The target is a DUF3297 family protein from Herbaspirillum.

Target sequence: MNDTAQRPSFPDRLSVDPRSPHYVAAVFEFDVGIKLNGKEFNNVGEYCISEGWIKIPAGRALDRKGNPMMTKLKGQVEPFYR

Starting nanobody, numbered sequentially along its chain: QVQLQESGGGLVQAGGSLRLSCAASGSISNIIFEGWYRQAPGKQRELLASIFDDGSPEYADSVKDRFTISRDNAKNTVYLQINSLKPEDTAVYYCNSLSLTEDGYVVDYWGQGTQVTVSS

The predicted pose of the binder on its target:
Amino acid sequence: MNDTAQRPSFPDRLSVDPRSPHYVAAVFEFDVGIKLNGKEFNNVGEYCISEGWIKIPAGRALDRKGNPMMTKLKGQVEPFYR
Amino acid sequence: QVQLQESGGGLVQAGGSLRLSCAASGSISNIIFEGWYRQAPGKQRELLASIFDDGSPEYADSVKDRFTISRDNAKNTVYLQINSLKPEDTAVYYCNSLSLTEDGYVVDYWGQGTQVTVSS
């Protein structure tokens, strides 16, 4: 049986938050990397290819609820499996 | 390390204008994002304007008609022109930059803030 089909195609939009409608559990069974404009970013919380952005924590800054403040960075998004 | 220093705040009458400056020094070559935020007492810090790696700006809807972000690369300074000021614009204004490490992590830098107070 050929296991090459077990890695799903990347969705247009993907969130690491299991509560998000953009969470896709099957993708996270694998080690996911994200590039923006050819540069790899760690700790990406969400991306959208068609809209051309990633959301990342703004370092250590927190909002009023204690969650990381998220910053949107614009560019060409390229998800990949390691 | 990056150091950010805001200036240009102060007391201004409603309808007035200020130009805020954010001078960056230190290891500035890895900056990938610069932004202006504000925070009024008891409220969340809000993003007002951003300038991205390619020089493109983005604005919060609440300020896009009145605020303009710009960058002078020769001075390593980002400006926020704030026009038609209203009492509800009273806040501490912060500049922010994000740098990308070689390992792919983002490090944030913040200025100490500059107070803007708009009197009626």

All structures and binding outcomes here come from computational predictions, and none has been measured.

## Mutant 1

What do E58D in the binder's CDR2 and L98F in its CDR3 do to the starting design?

Predicted affinity falls, so the start remains the baseline. One substitution shortens an acid and the other enlarges a hydrophobic side chain, but neither design docks reliably, so contacts cannot explain the drop.

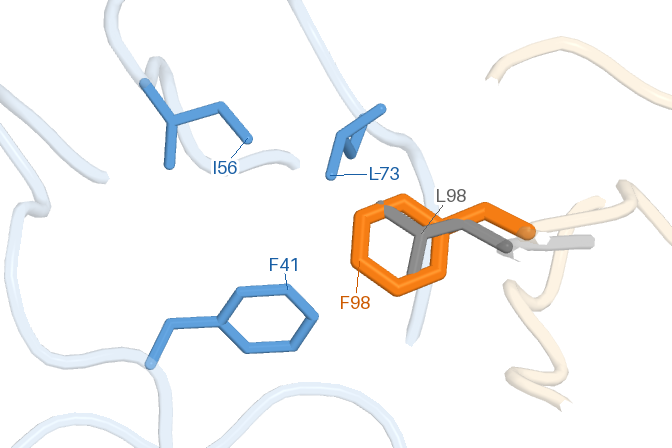
L98F near target F41, I56 and L73, with the old binder overlaid on the new pose (old side chain gray, new orange, target residues blue). Each close-up shows one of several predicted models, with close polar atoms joined by dashes; the text goes by what most predictions agree on, which may be fewer bonds.

## Mutant 2

How does the binder respond to F52E in CDR2 and Y105T in CDR3?

Predicted affinity is essentially unchanged, and the baseline stays. Exchanging two aromatic rings for smaller polar groups leaves the binding mode unresolved.

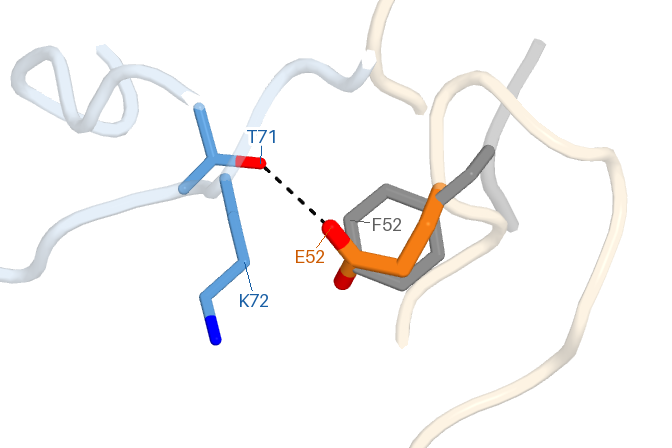
F52E near target T71 and K72, with the old binder overlaid on the new pose.

## Mutant 3

What follows from I32M in CDR1 together with Y105Q?

The pair lowers predicted affinity and is dropped. With a flexible methionine and a polar glutamine, the binder still has no dependable placement from which to read a cause.

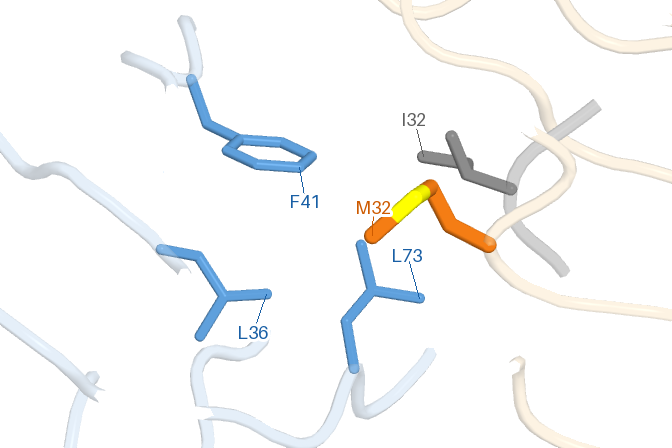
I32M beside target L36, F41 and L73.

## Mutant 4

What happens when CDR2 takes F52M and D54N?

Predicted affinity rises, and this mutant becomes the baseline. A well-defined complex appears, in which binder M52 lies against L73 and K74 on a target strand, while N54 makes no consistent contact. Methionine may mould to that strand better than a rigid ring, though removing the charge at 54 could also matter.

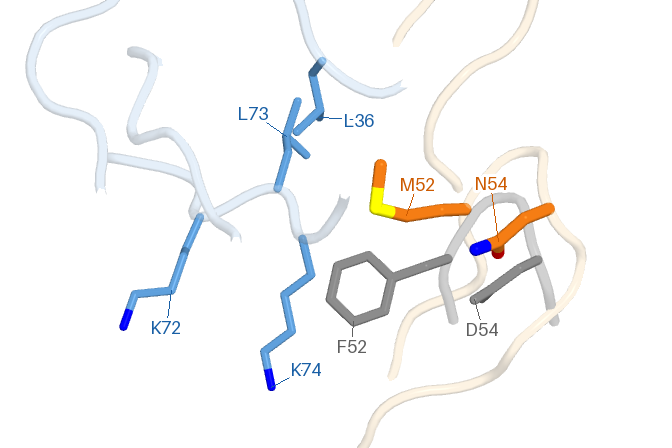
F52M and D54N with target L36, K72, L73 and K74.

## Mutant 5

How do G104P and Y105A in CDR3 affect the new baseline?

Predicted affinity falls sharply, and both are discarded. In the baseline, binder G104 forms a backbone-to-backbone hydrogen bond with target N42, against which Y105 also rests. The mutant no longer docks convincingly. Proline restricts the backbone and lacks an amide hydrogen, so it may disrupt that pairing, but its effect is not isolated.

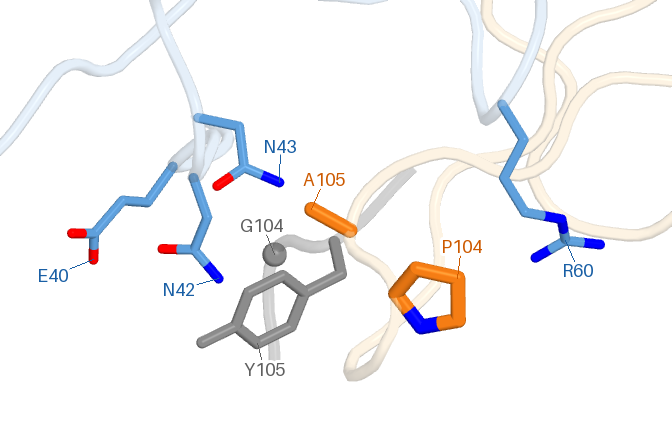
G104P and Y105A with target E40, N42, N43 and R60.

## Mutant 6

What is the effect of E58A combined with V106Y in CDR3?

A large fall in predicted affinity leaves the baseline in place. Binder E58 normally forms a salt bridge with target K74, and V106 nestles against target F41 and I56. Alanine cannot pair with lysine, and tyrosine may be too bulky for valine's spot. Either could explain why the mutant's placement is uncertain.

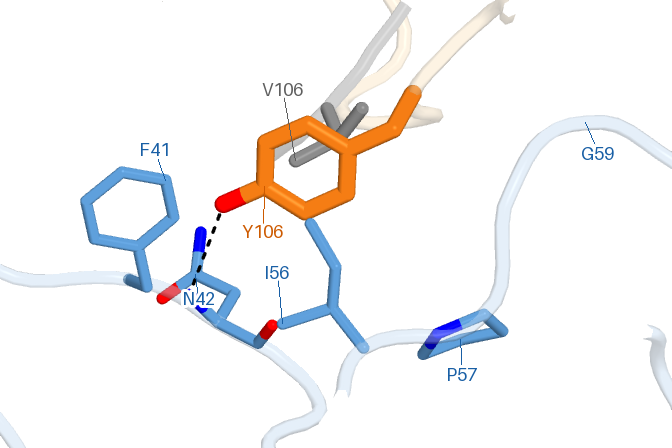
V106Y with target F41, N42, I56, P57 and G59.

## Mutant 7

Where do D103S and G104Q, neighbours in CDR3, take the design?

Predicted affinity drops steeply, so neither is kept. Both original residues make hydrogen bonds to target N42 through backbone atoms, and the mutant has no reliable binding mode. New side chains may disturb such bonds indirectly by reshaping the loop.

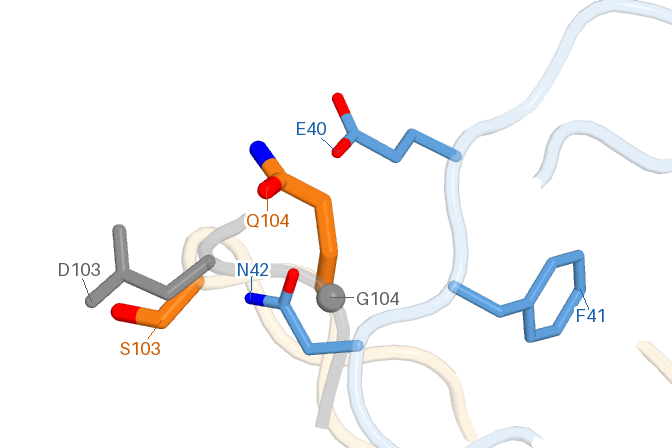
D103S and G104Q beside target E40, F41 and N42.

## Mutant 8

How does I32R fare alongside L100Q in CDR3?

Predicted affinity falls far below the baseline, which stands. Binder I32 and L100 both cover target F41, and L100 also leans on target K39. The modelled complex becomes unreliable, plausibly because charged or polar replacements shield a phenyl ring poorly.

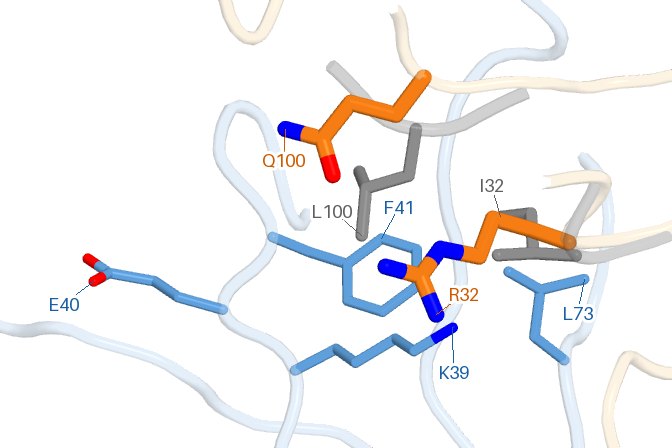
I32R and L100Q near target K39, E40, F41 and L73, with the mutant overlaid on the earlier pose.

## Mutant 9

What comes of D53Q in CDR2 and D108G in CDR3?

The pair brings a severe fall in predicted affinity and is set aside. In the baseline, binder D53 forms a salt bridge with target K39, and D108 sits against target loop residues A58 and G59. Losing the charge at one site or the side chain at the other could leave the mutant without a settled position.

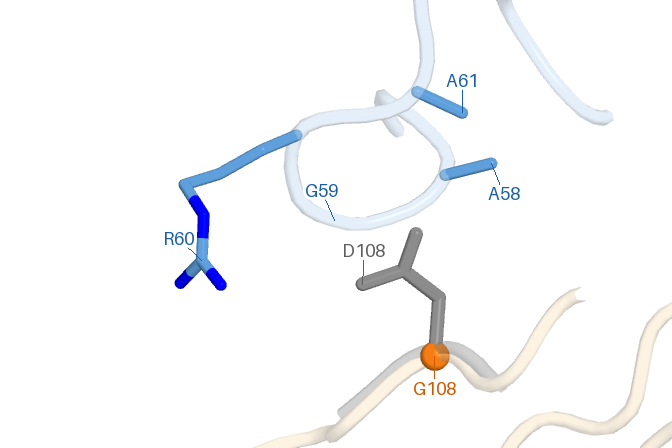
D108G near target A58, G59, R60 and A61, with the mutant overlaid on the earlier pose.

## Mutant 10

What if CDR3 gains two glutamates, L100E and G104E?

Predicted affinity falls heavily, and the baseline is retained. L100's contacts with target K39 and F41 and G104's bond to target N42 give way to an ill-defined complex. Although an acid might pair with K39, burying a charge beside F41 is probably costly, and E104 may add to the damage.

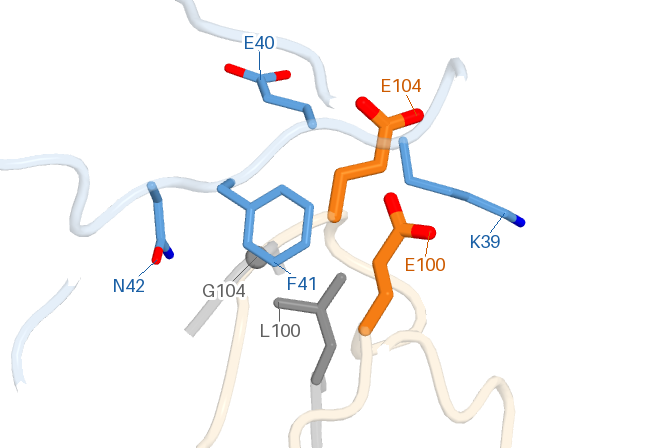
L100E and G104E with target K39, E40, F41 and N42.

## Mutant 11

How do Y105N and D108A compare with the baseline?

Predicted affinity holds about level, and the pair is not adopted. Binder N105 hydrogen-bonds to target N42 where the tyrosine rested against it, while A108 only grazes target A58 and G59. Either both positions are tolerant, or a gain at one offsets a loss at the other.

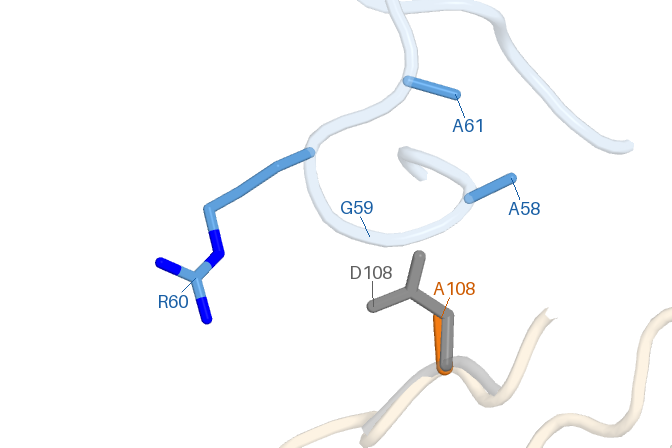
D108A beside target A58, G59, R60 and A61.

## Mutant 12

What does L98F do on its own?

It lowers predicted affinity, so leucine stays. Binder L98 contacts target T71, whereas F98 reaches I56, A58 and L73 as well. Meanwhile binder D108 loses its contact with target G59. The larger ring may push CDR3 out of place, so touching more residues need not mean fitting better.

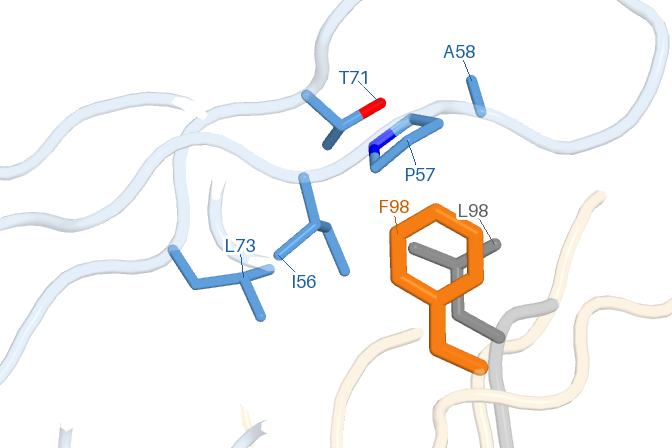
L98F among target I56, P57, A58, T71 and L73.

## Mutant 13

What is the result of D53S alone?

Predicted affinity plunges, and aspartate is kept. Short, neutral serine cannot reproduce the salt bridge to target K39, and the binder's position becomes doubtful. This single substitution points to the charge pair as an anchor, and suggests that D53Q could suffice to explain mutant 9.

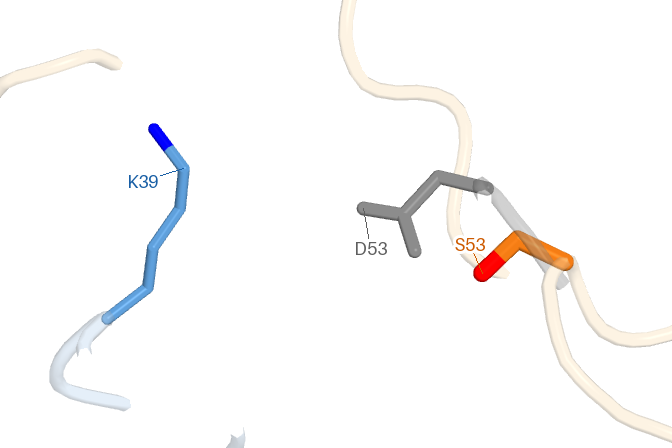
D53S beside target K39.

## Mutant 14

How does CDR1 respond to N30Y and I32P?

Predicted affinity declines, and neither is carried forward. Binder Y30 presses on target K39, which N30 only brushes, and P32 keeps isoleucine's contact with target F41. However, the salt bridge from binder D53 to K39 disappears, a loss that probably outweighs the added packing.

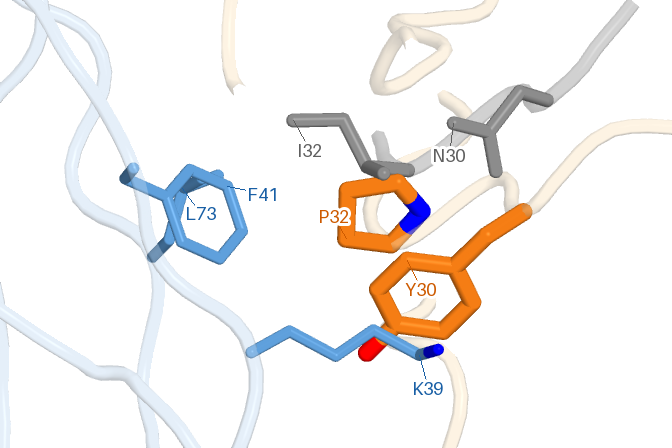
N30Y and I32P with target K39, F41 and L73.

## Mutant 15

What happens with F33Y in CDR1 and G104S?

Predicted affinity rises, making this the new baseline. Binder Y33 lies on target T71 and L73 just as phenylalanine does. S104 preserves the backbone pairing with target N42, adds a hydrogen bond to the backbone of E40, and fits against E40 and F41. Elsewhere, binder M52 loses contact with target K74, and D108 loosens from target G59.

The new contacts suggest that serine drives the gain, though it is not tested alone. Its small polar side chain may fit where proline, glutamine and glutamate do not.

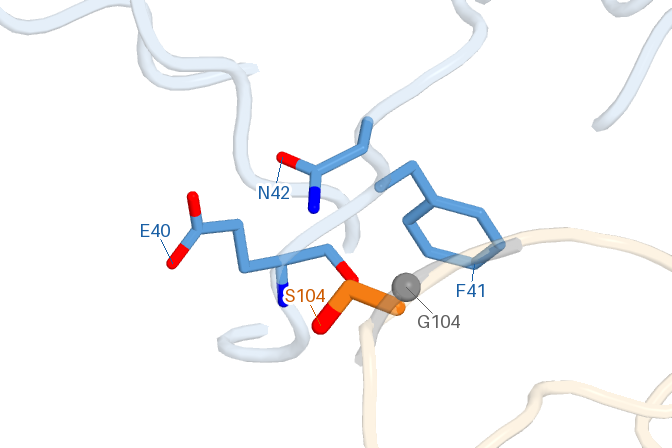
G104S beside target E40, F41 and N42.

## Mutant 16

What do Y33R and D108S do to this baseline?

Predicted affinity falls a long way, and both are rejected. The binder loses its defined placement. D108 only skims target A58 and G59, and alanine there is tolerated in mutant 11, so suspicion rests on replacing the ring over target T71 and L73 with a charged arginine.

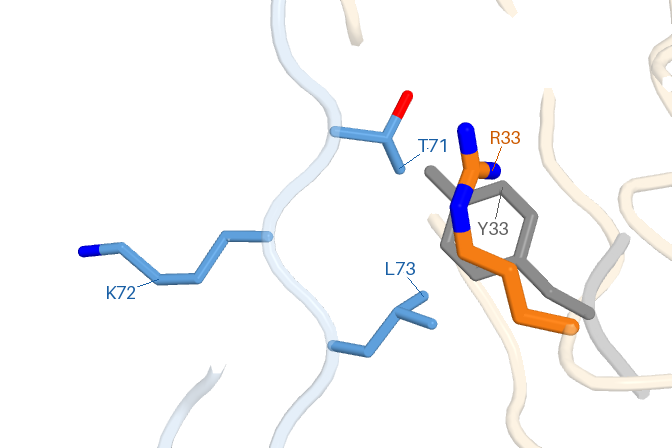
Y33R near target T71, K72 and L73, with the mutant overlaid on the earlier pose.

## Mutant 17

How does the single substitution Y105D fare?

Predicted affinity rises, and the substitution is kept. Binder Y105 rests against target N42 and N43, whereas D105 hydrogen-bonds to N42. A short acceptor seems to suit this polar loop. Asparagine also bonds to N42 in mutant 11 without a net gain, so the charge, the accompanying D108A or the different baseline may account for the contrast.

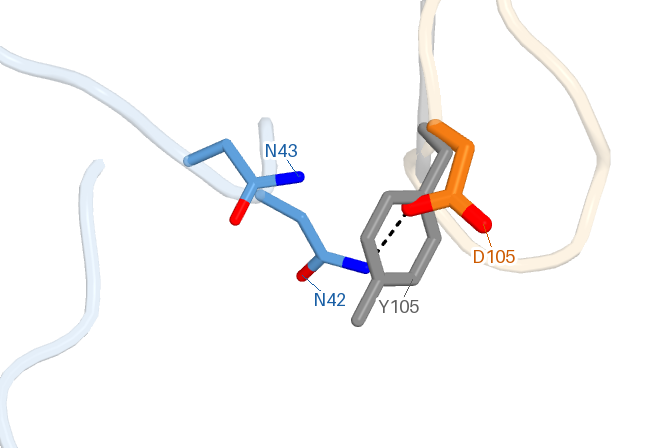
Y105D beside target N42 and N43.

## What the predictions favor

Mutant 17 is the best design overall. It carries F33Y, F52M, D54N, G104S and Y105D, with a confidently modelled interface and predicted affinity far above the start.

Final sequence: QVQLQESGGGLVQAGGSLRLSCAASGSISNIIYEGWYRQAPGKQRELLASIMDNGSPEYADSVKDRFTISRDNAKNTVYLQINSLKPEDTAVYYCNSLSLTEDSDVVDYWGQGTQVTVSS

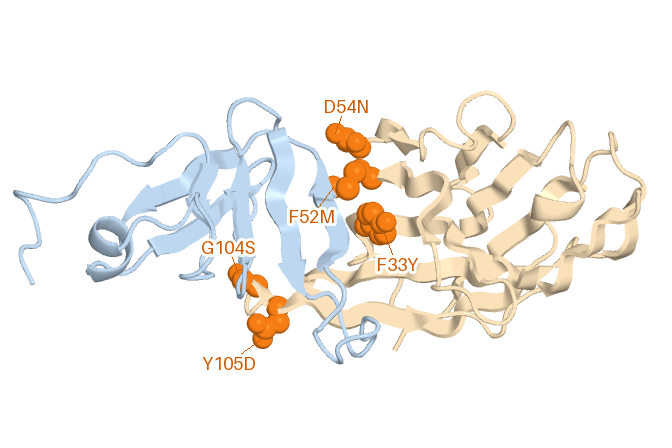
The whole final complex, with the target pale blue, the binder pale orange and side chains that differ from the start as orange spheres.

The predictions favor a hydrophobic centre of moderately sized binder side chains: I32, L100 and V106 around target F41, M52 on L73, and L98 against A58 and T71. An aromatic ring at binder position 33 covers target T71 and L73.

Around that centre, they favor acids facing the target's lysines, with D53 at K39 the best supported and E58 at K74 a likely second. Along the target's E40 to N42 loop, they favor short polar residues at binder positions 103 to 105, with backbone hydrogen bonds intact. Position 108 appears more forgiving.

They argue against removing or displacing the D53 salt bridge and against phenylalanine at 98. Paired substitutions also caution, less conclusively, against a bulky ring at 106, charged or strongly polar groups at 32, 33 and 100, and proline or long side chains at 104.